Designing a minibinder against a DUF2262 protein from Gimesia

A tryptophan on a helix marks one side of the binding site on this DUF2262 domain-containing protein from Gimesia. The site continues across a loop rich in acidic residues and histidines and over a broad surface of strands. Every structure and binding effect described here is predicted by computation, and none is measured.

Target sequence: MTRNNITSNLCGELKWYSDHECWGGFVSINQSDIPITVIPEEGDDSVAQDYVDKLLEDLLEYEYSFREYITKSLLPIYNDEWHHMVDDGPELSDSEFMSRLSLTMIQIVFGNLNSPDQKEWYGEFIYNPDDMFTEHHVSLFC

Starting binder, 65 residues: MKLIPASEERKKLFELLKSKPEDMTQEEYLQRIIDLYFANEERNRKIIEEYGYEAAGIFVLKPEQ

Computed backbone of the complex, before any changes:
Amino acid sequence: MTRNNITSNLCGELKWYSDHECWGGFVSINQSDIPITVIPEEGDDSVAQDYVDKLLEDLLEYEYSFREYITKSLLPIYNDEWHHMVDDGPELSDSEFMSRLSLTMIQIVFGNLNSPDQKEWYGEFIYNPDDMFTEHHVSLFC
Amino acid sequence: MKLIPASEERKKLFELLKSKPEDMTQEEYLQRIIDLYFANEERNRKIIEEYGYEAAGIFVLKPEQ
């Protein structure tokens, strides 16, 4: 399946990878270039292009909330159990835990816009939690 | 809580996401990231369905909203 590359204000050119049927590129968030993949559903390439720009503008607004949610969910588990596994490090405050989360990859999957009961998009946001959880990474699914 | 080790492909992905190797172009870097991401998708999906996100080495559940 061949599709044209698309252009995003935040990513620049997103290249079509036919072997995985996705667009790929990088988005600049907090002065870091983060790998991003975008999987189209059915539809016009120009429609996908418009939605990518709008979504990424919203992402910059919401990224802090993603880290807050991860912290609320995982900090108690770290302080109760996991800090012993990483050289018995100290318990962390909310801010200390959150500051060690780094967004490292984004995947966006556009939903079927012709299905009224489905989301417009789904996402996976992969965070590197430093070494707080040994070899594991944290994924937030939206 | 019982954790299931990440796949070799997932581990390679996480290592590659830390930084681009000096001898790799940005295009090669992105291609390899995408290859590794999708190589483990089926295994991760099965583990999540059977044991939940934490068991797959993925520590955040999808919020409903």
């Amino acid at each position: 399946m061949t599709r044209n590359n698309i252009t995003s204000n935040l990513c620049g050119e997103l290249k079509w990878y036919s072997d995985h049927e996705c667009w790929g590129g990088f988005v600049s968030i907090n002065q870091s270039d983060i790998p991003i993949t975008v999987i189209p559903e059915e539809g016009d390439d120009s429609v996908a292009q418009d939605y990518v720009d709008k979504l990424l503008e919203d992402l910059l607004e919401y990224e802090y909330s993603f880290r807050e949610y991860i912290t609320k969910s995982l900090l108690p588990i770290y302080n109760d159990e996991w800090h012993h596994m990483v050289d018995d490090g100290p318990e962390l405050s909310d801010s200390e835990f959150m500051s060690r989360l780094s967004l490292t990859m984004i995947q966006i999957v556009f939903g079927n816009l012709n299905s009224p009961d489905q989301k417009e998009w789904y996402g996976e946001f992969i965070y590197n939690p430093d070494d707080m959880f040994t070899e594991h990474h944290v994924s937030l699914f939206c | 809580m019982k954790l299931i080790p990440a796949s070799e492909e997932r581990k390679k992905l996480f290592e590659l996401l830390k930084s681009k190797p000096e001898d790799m172009t940005q295009e090669e870097y992105l291609q390899r990231i995408i290859d590794l991401y999708f190589a483990n998708e089926e295994r991760n999906r099965k583990i999540i369905e059977e044991y939940g996100y934490e068991a797959a080495g993925i520590f955040v559940l999808k919020p409903e909203q």

The binder's second helix lays L30, I33, I34, Y37 and F38 across the target's strands, around Y17, T37 and M105. Its first helix puts F14 against target H137, its L3 touches target W82, and a strand near its C terminus runs past target L140 and F141. This design is the current lead as the trials begin, and all mutations are in the binder.

The first trial, I to L at position 33, is predicted to be harmless. Isoleucine rests on target P35 and M105, while leucine keeps only P35, and binder F14 picks up target I126. The methionine contact seems dispensable, but with nothing gained overall, I33 stays.

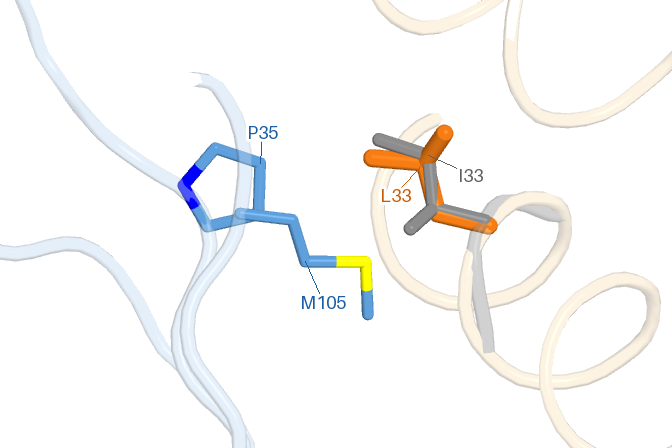
I to L at position 33, with the old side chain gray, the new one orange, and target P35 and M105 blue. Throughout, dashed lines are the polar contacts of just the one model drawn; the text counts only contacts that most of the models share.

Next, L to G at position 13 together with I to V at position 34 is expected to hurt. L13 only grazes target M105, but I34 sits among target Y17, H20, C22 and T37. The shorter valine loses C22 and T37, and the binder shifts on the target. Glycine may also loosen the first helix, so either mutation could be responsible.

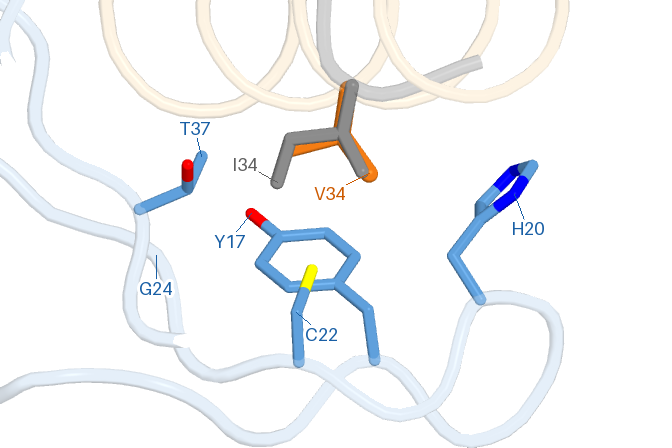
I to V at position 34, beside target Y17, H20, C22 and T37.

With L to K at position 3 and F to R at position 14, the design is predicted to bind better and becomes the current lead. K3 stays on target W82 and lets go of H136. R14 trades the ring's packing on target H137 for hydrogen bonds to N128 and the backbone of D130, T134 and H136. A guanidinium group suits an acidic loop with available carbonyls, although this trial cannot divide the credit.

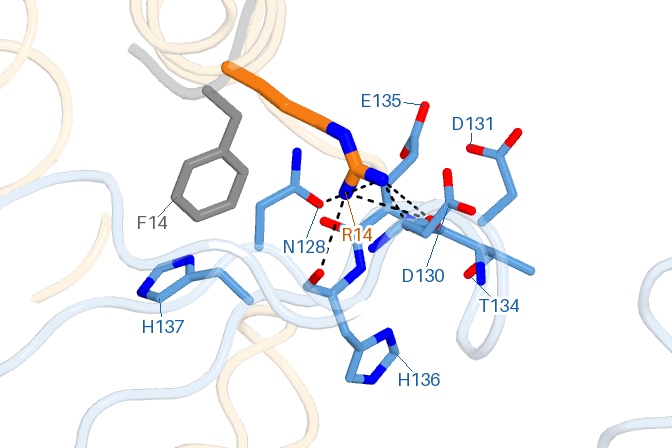
F to R at position 14, with target N128, D130 and T134 through H137.

Going back from R to F at position 14 makes little difference to predicted binding. The loop hydrogen bonds disappear, and the ring settles on target I126 and H137, apparently a fair exchange. Since this variant differs from the start only by K3, the lysine probably accounts for much of the preceding gain. The current lead keeps R14.

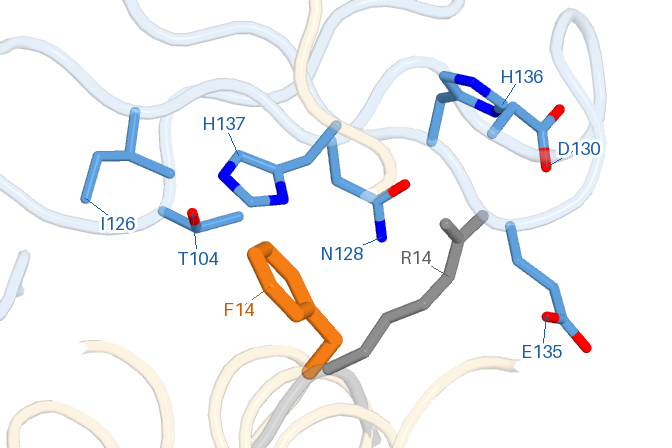
R to F at position 14, near target I126, N128, E135 and H137.

Pairing L to F at position 17 with I to F at position 58 is predicted to be harmful. F17 keeps target T104 and adds M105 and H137, whereas F58 only brushes the H137 that isoleucine packs against. The rings may compete for room around that histidine, but neither is tested alone.

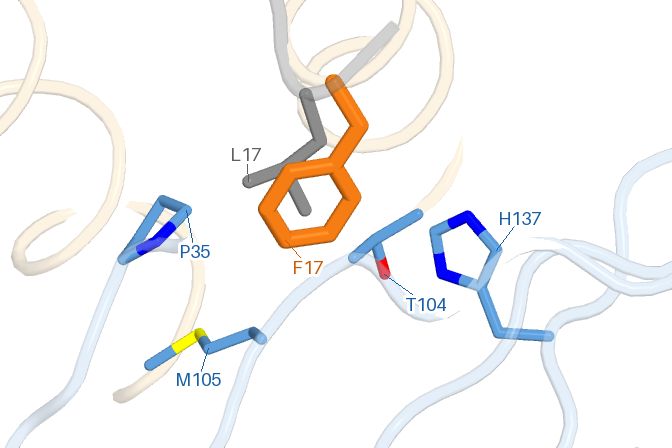
L to F at position 17, facing target P35, T104, M105 and H137.

On its own, I to S at position 58 is expected to hurt. Serine gives up the packing on target H137, and binder G57 loses its backbone hydrogen bond to the same residue. Isoleucine is nonpolar and favors extended backbone, so it plausibly holds the beginning of the binder's strand in place.

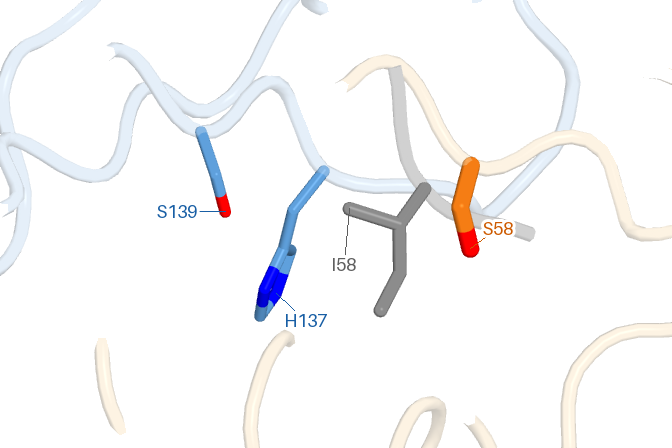
I to S at position 58, next to target H137 and S139.

The trial combining K to R at position 3 with R to L at position 14 gives a design predicted to bind worse. R3 still lies on target W82, but L14 makes only glancing contact with target N128, E135 and H137. Leucine offers neither arginine's hydrogen bonds nor phenylalanine's broad face, which makes it the likelier cause.

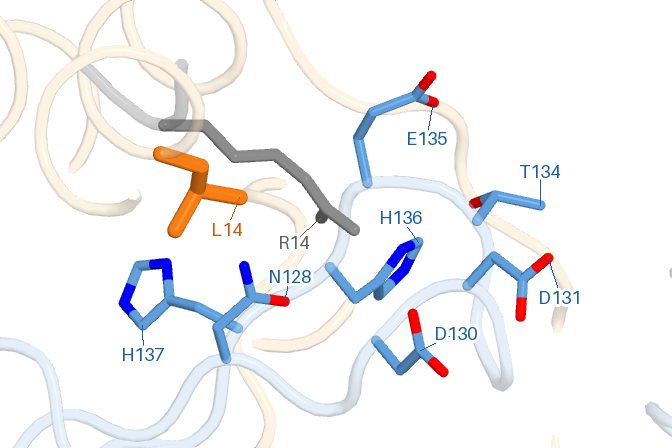
R to L at position 14, with target N128, D130, E135 and H137.

L to I at position 61 is predicted to be harmless and is not carried forward. Both isomers nestle against target Y69, I70 and L74, with isoleucine exchanging S73 and V138 for L140. The backbone hydrogen bonds to target S139 and F141 survive, so the strand pairing is preserved here.

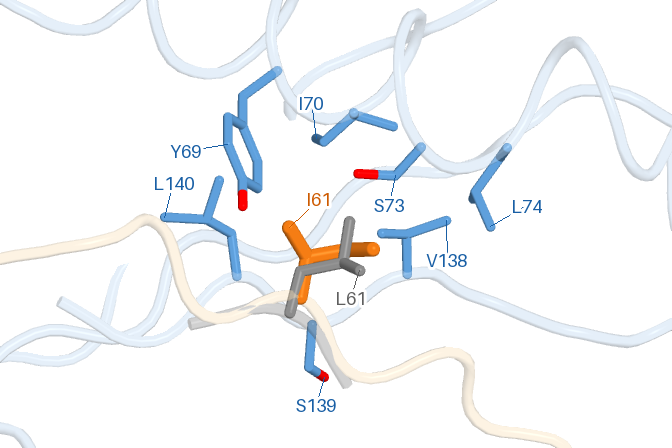
L to I at position 61, among target Y69, I70, S73, L74, V138 and L140.

Tried alone, K to R at position 3 leaves predicted binding about where it is, and K3 stays. Here arginine leaves target W82 and only skims T134 and H136, at no evident cost. This points further to L14 as the problem in the earlier pair.

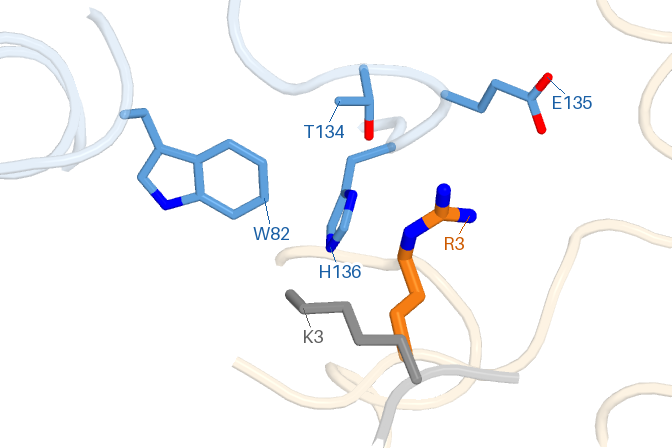
K to R at position 3, near target W82, T134 and H136.

Changing K to V at position 62 and P to E at position 63 is predicted to be harmful. The lysine's hydrogen bonds to target N114 and the L113 backbone give way to one from the valine's backbone to target Y69. E63 leaves target Y69 for F66 and pairs with the backbone of F141. Other variants shed those lysine contacts without penalty, so the contacts offer no clear explanation.

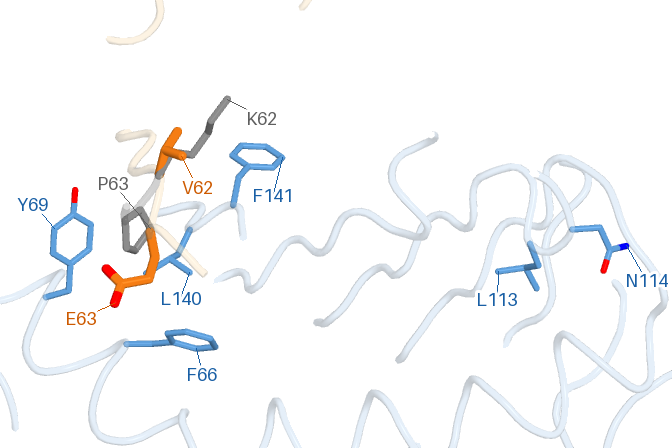
K to V at position 62 and P to E at position 63, with target F66, Y69, L113, N114 and F141.

I to V at position 33 is expected neither to help nor to hurt, and the current lead stands. Like leucine, valine holds target P35 and drops M105. An aliphatic side chain that reaches the proline appears to be enough.

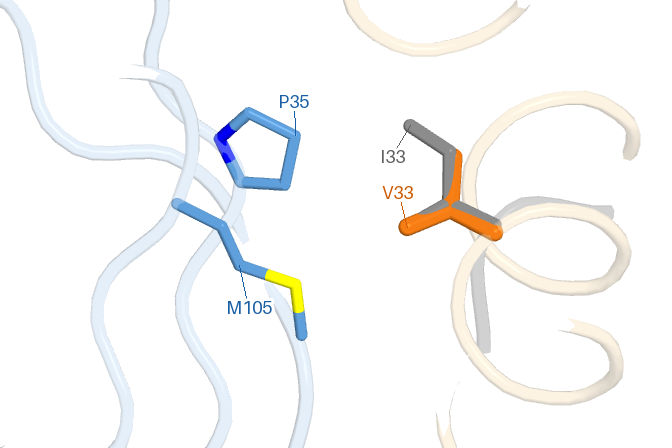
I to V at position 33, beside target P35 and M105.

A design with A to N at position 6 and I to T at position 58 is predicted to bind worse. N6 replaces alanine's packing on target E135 with a hydrogen bond, while T58 has only a faint hold on target H137. Threonine keeps the branching but is smaller and more polar. The parallel with serine implicates position 58, without clearing the asparagine.

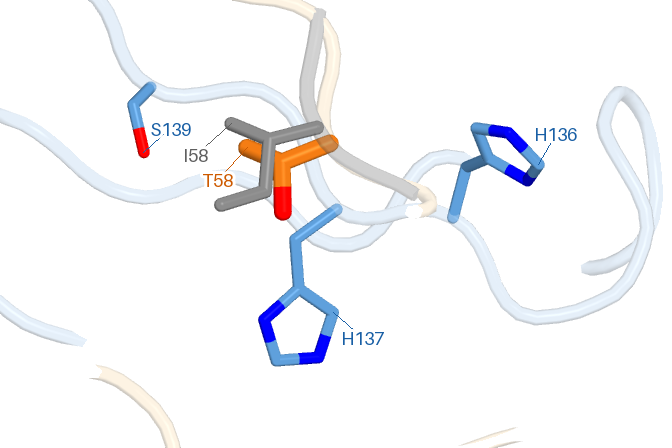
I to T at position 58, near target H136, H137 and S139.

F to L at position 38 with G to M at position 57 is expected to hurt badly. The phenylalanine covers target H20, C22 and I39, of which leucine reaches only H20. Methionine finds target W82 and H136, but glycine's backbone hydrogen bond to H137 is gone. Both the helix packing and the approach to the strand are disturbed, and either could explain the large loss.

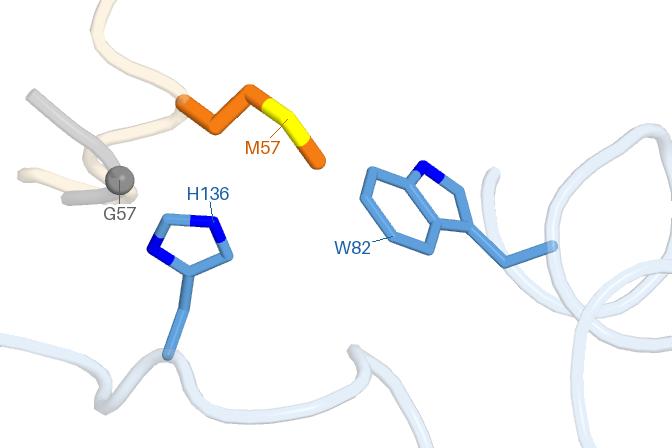
G to M at position 57, with target W82 and H136.

The combination of R to D at position 14 and I to L at position 58 is predicted to be harmful. Aspartate loses the arginine's hydrogen bonds and brings a negative charge toward target D130 and E135. L58 hardly engages target H137, which hints that shape matters there as well as hydrophobicity. Both mutations may contribute.

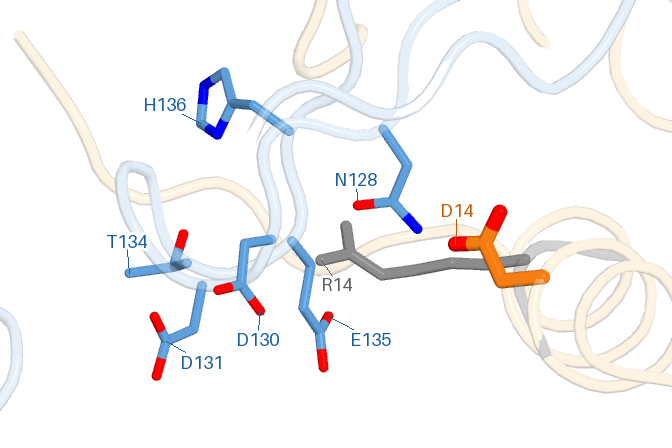
R to D at position 14, facing target N128, D130, D131 and E135.

With R to H at position 14 and E to M at position 54, the binder is again predicted to bind worse. H14 is left in slight contact with target N128, probably too short to span the loop. M54 packs against target H136 and hydrogen bonds to it through the backbone, where glutamate scarcely reaches it. The lost contacts point to position 14, though it is not isolated.

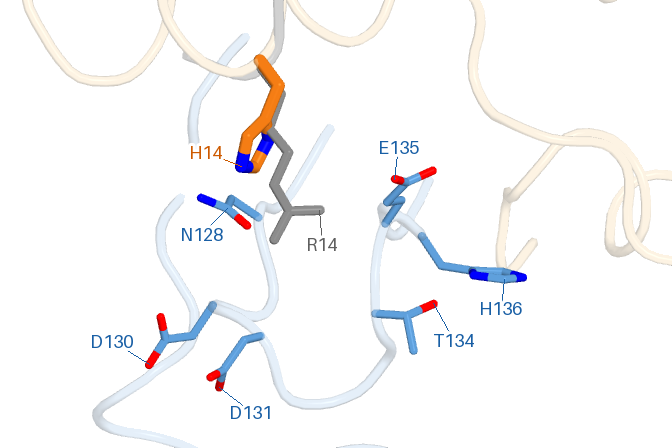
R to H at position 14, with target N128, D130, T134 and H136.

R to Y at position 10 is predicted to be harmless. A hydrogen bond to the backbone of target E135 is replaced by ring packing on H137, much like the even exchange of arginine for phenylalanine at position 14. R10 is retained.

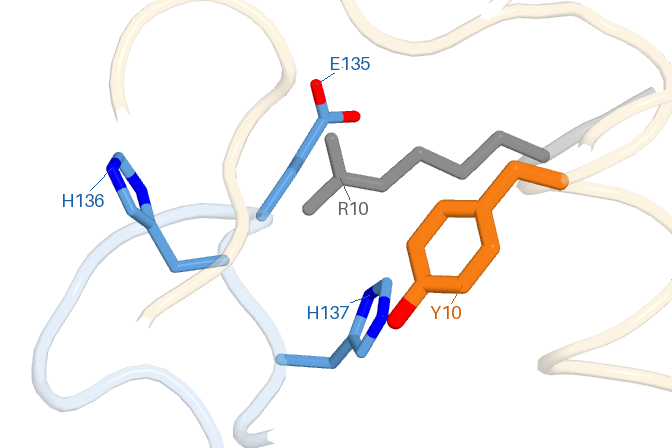
R to Y at position 10, beside target E135, H136 and H137.

L to R at position 61 is predicted to be helpful, and this design becomes the current lead. Leucine occupies the largely nonpolar patch of target Y69, I70, S73, L74 and V138, whereas arginine lies against F141. The binder's strand appears to slip by one residue: V60 now fills the patch and takes over the backbone pairing with target S139 and F141. Binder I58 moves from target H137 to L74, W82, F133, H136 and V138, and binder K3 gains target M85. The benefit probably comes from this repacking, which spares the arginine from burying its charge.

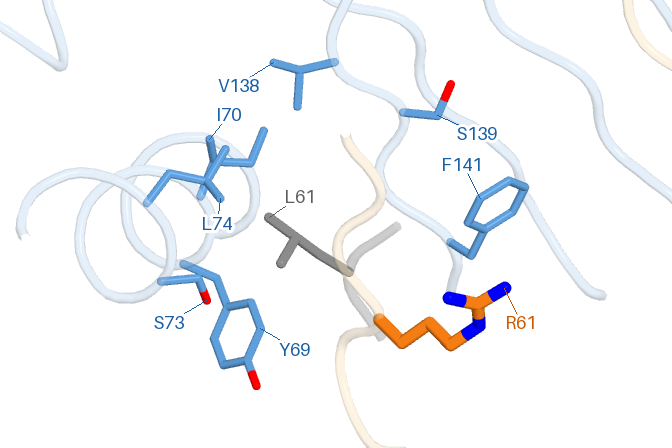
L to R at position 61, with target Y69, I70, S73, L74, V138 and F141.

I to M at position 34 with E to D at position 41 gives a design predicted to bind far worse. Methionine touches the same target residues as isoleucine, Y17, H20, C22 and T37, and aspartate remains near the like charge of target E124. The contacts do not explain so large a drop. Methionine's flexibility and aspartate's low helix propensity are both possible causes.

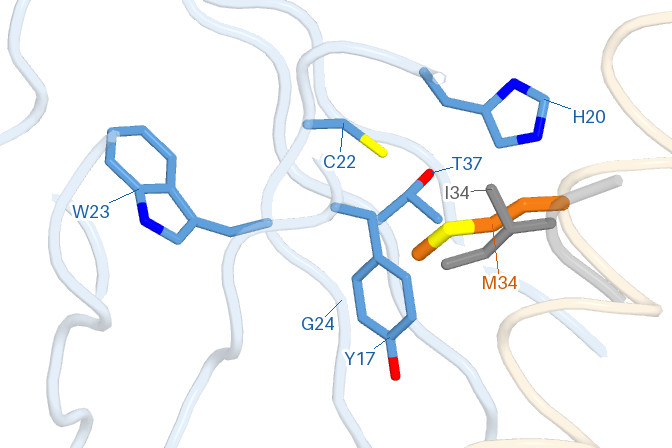
I to M at position 34, among target Y17, H20, C22 and T37.

The best design overall carries L to K at position 3, F to R at position 14 and L to R at position 61. It is predicted to bind far better than the start, and its interface is modelled with confidence.

Final sequence: MKKIPASEERKKLRELLKSKPEDMTQEEYLQRIIDLYFANEERNRKIIEEYGYEAAGIFVRKPEQ

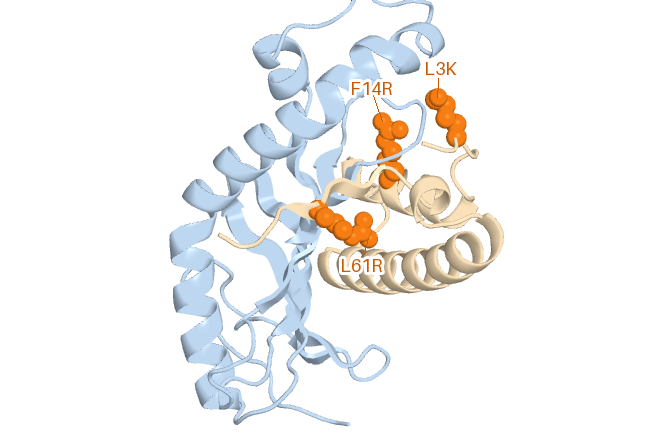
The final complex, with the target pale blue, the binder pale orange, and the side chains that differ from the start as orange spheres.

The predictions favor a binder that covers the target's strands with a hydrophobic helical face, here L30, I33, I34, Y37 and F38. Position 33 accepts isoleucine, leucine or valine. I34 and F38 are best kept, although the evidence against replacing them comes from paired mutations. Position 3 does well with a basic residue, and in the final model its lysine lies across target W82 and M85 and forms a salt bridge with E81. Position 14 suits either arginine, bonded to the acidic loop, or phenylalanine, packed on target I126 and H137. Designs with leucine, aspartate or histidine there are all predicted to bind worse.

The predictions also favor a binder strand paired with target S139 and F141, with branched nonpolar side chains at positions 58 and 60 facing the target's helical residues and arginine at 61 resting on target F141. They argue against serine at position 58 and, less directly, against threonine, leucine or phenylalanine there. With the same caution about paired mutations, they discourage adding bulk at G57 or replacing K62 and P63 together.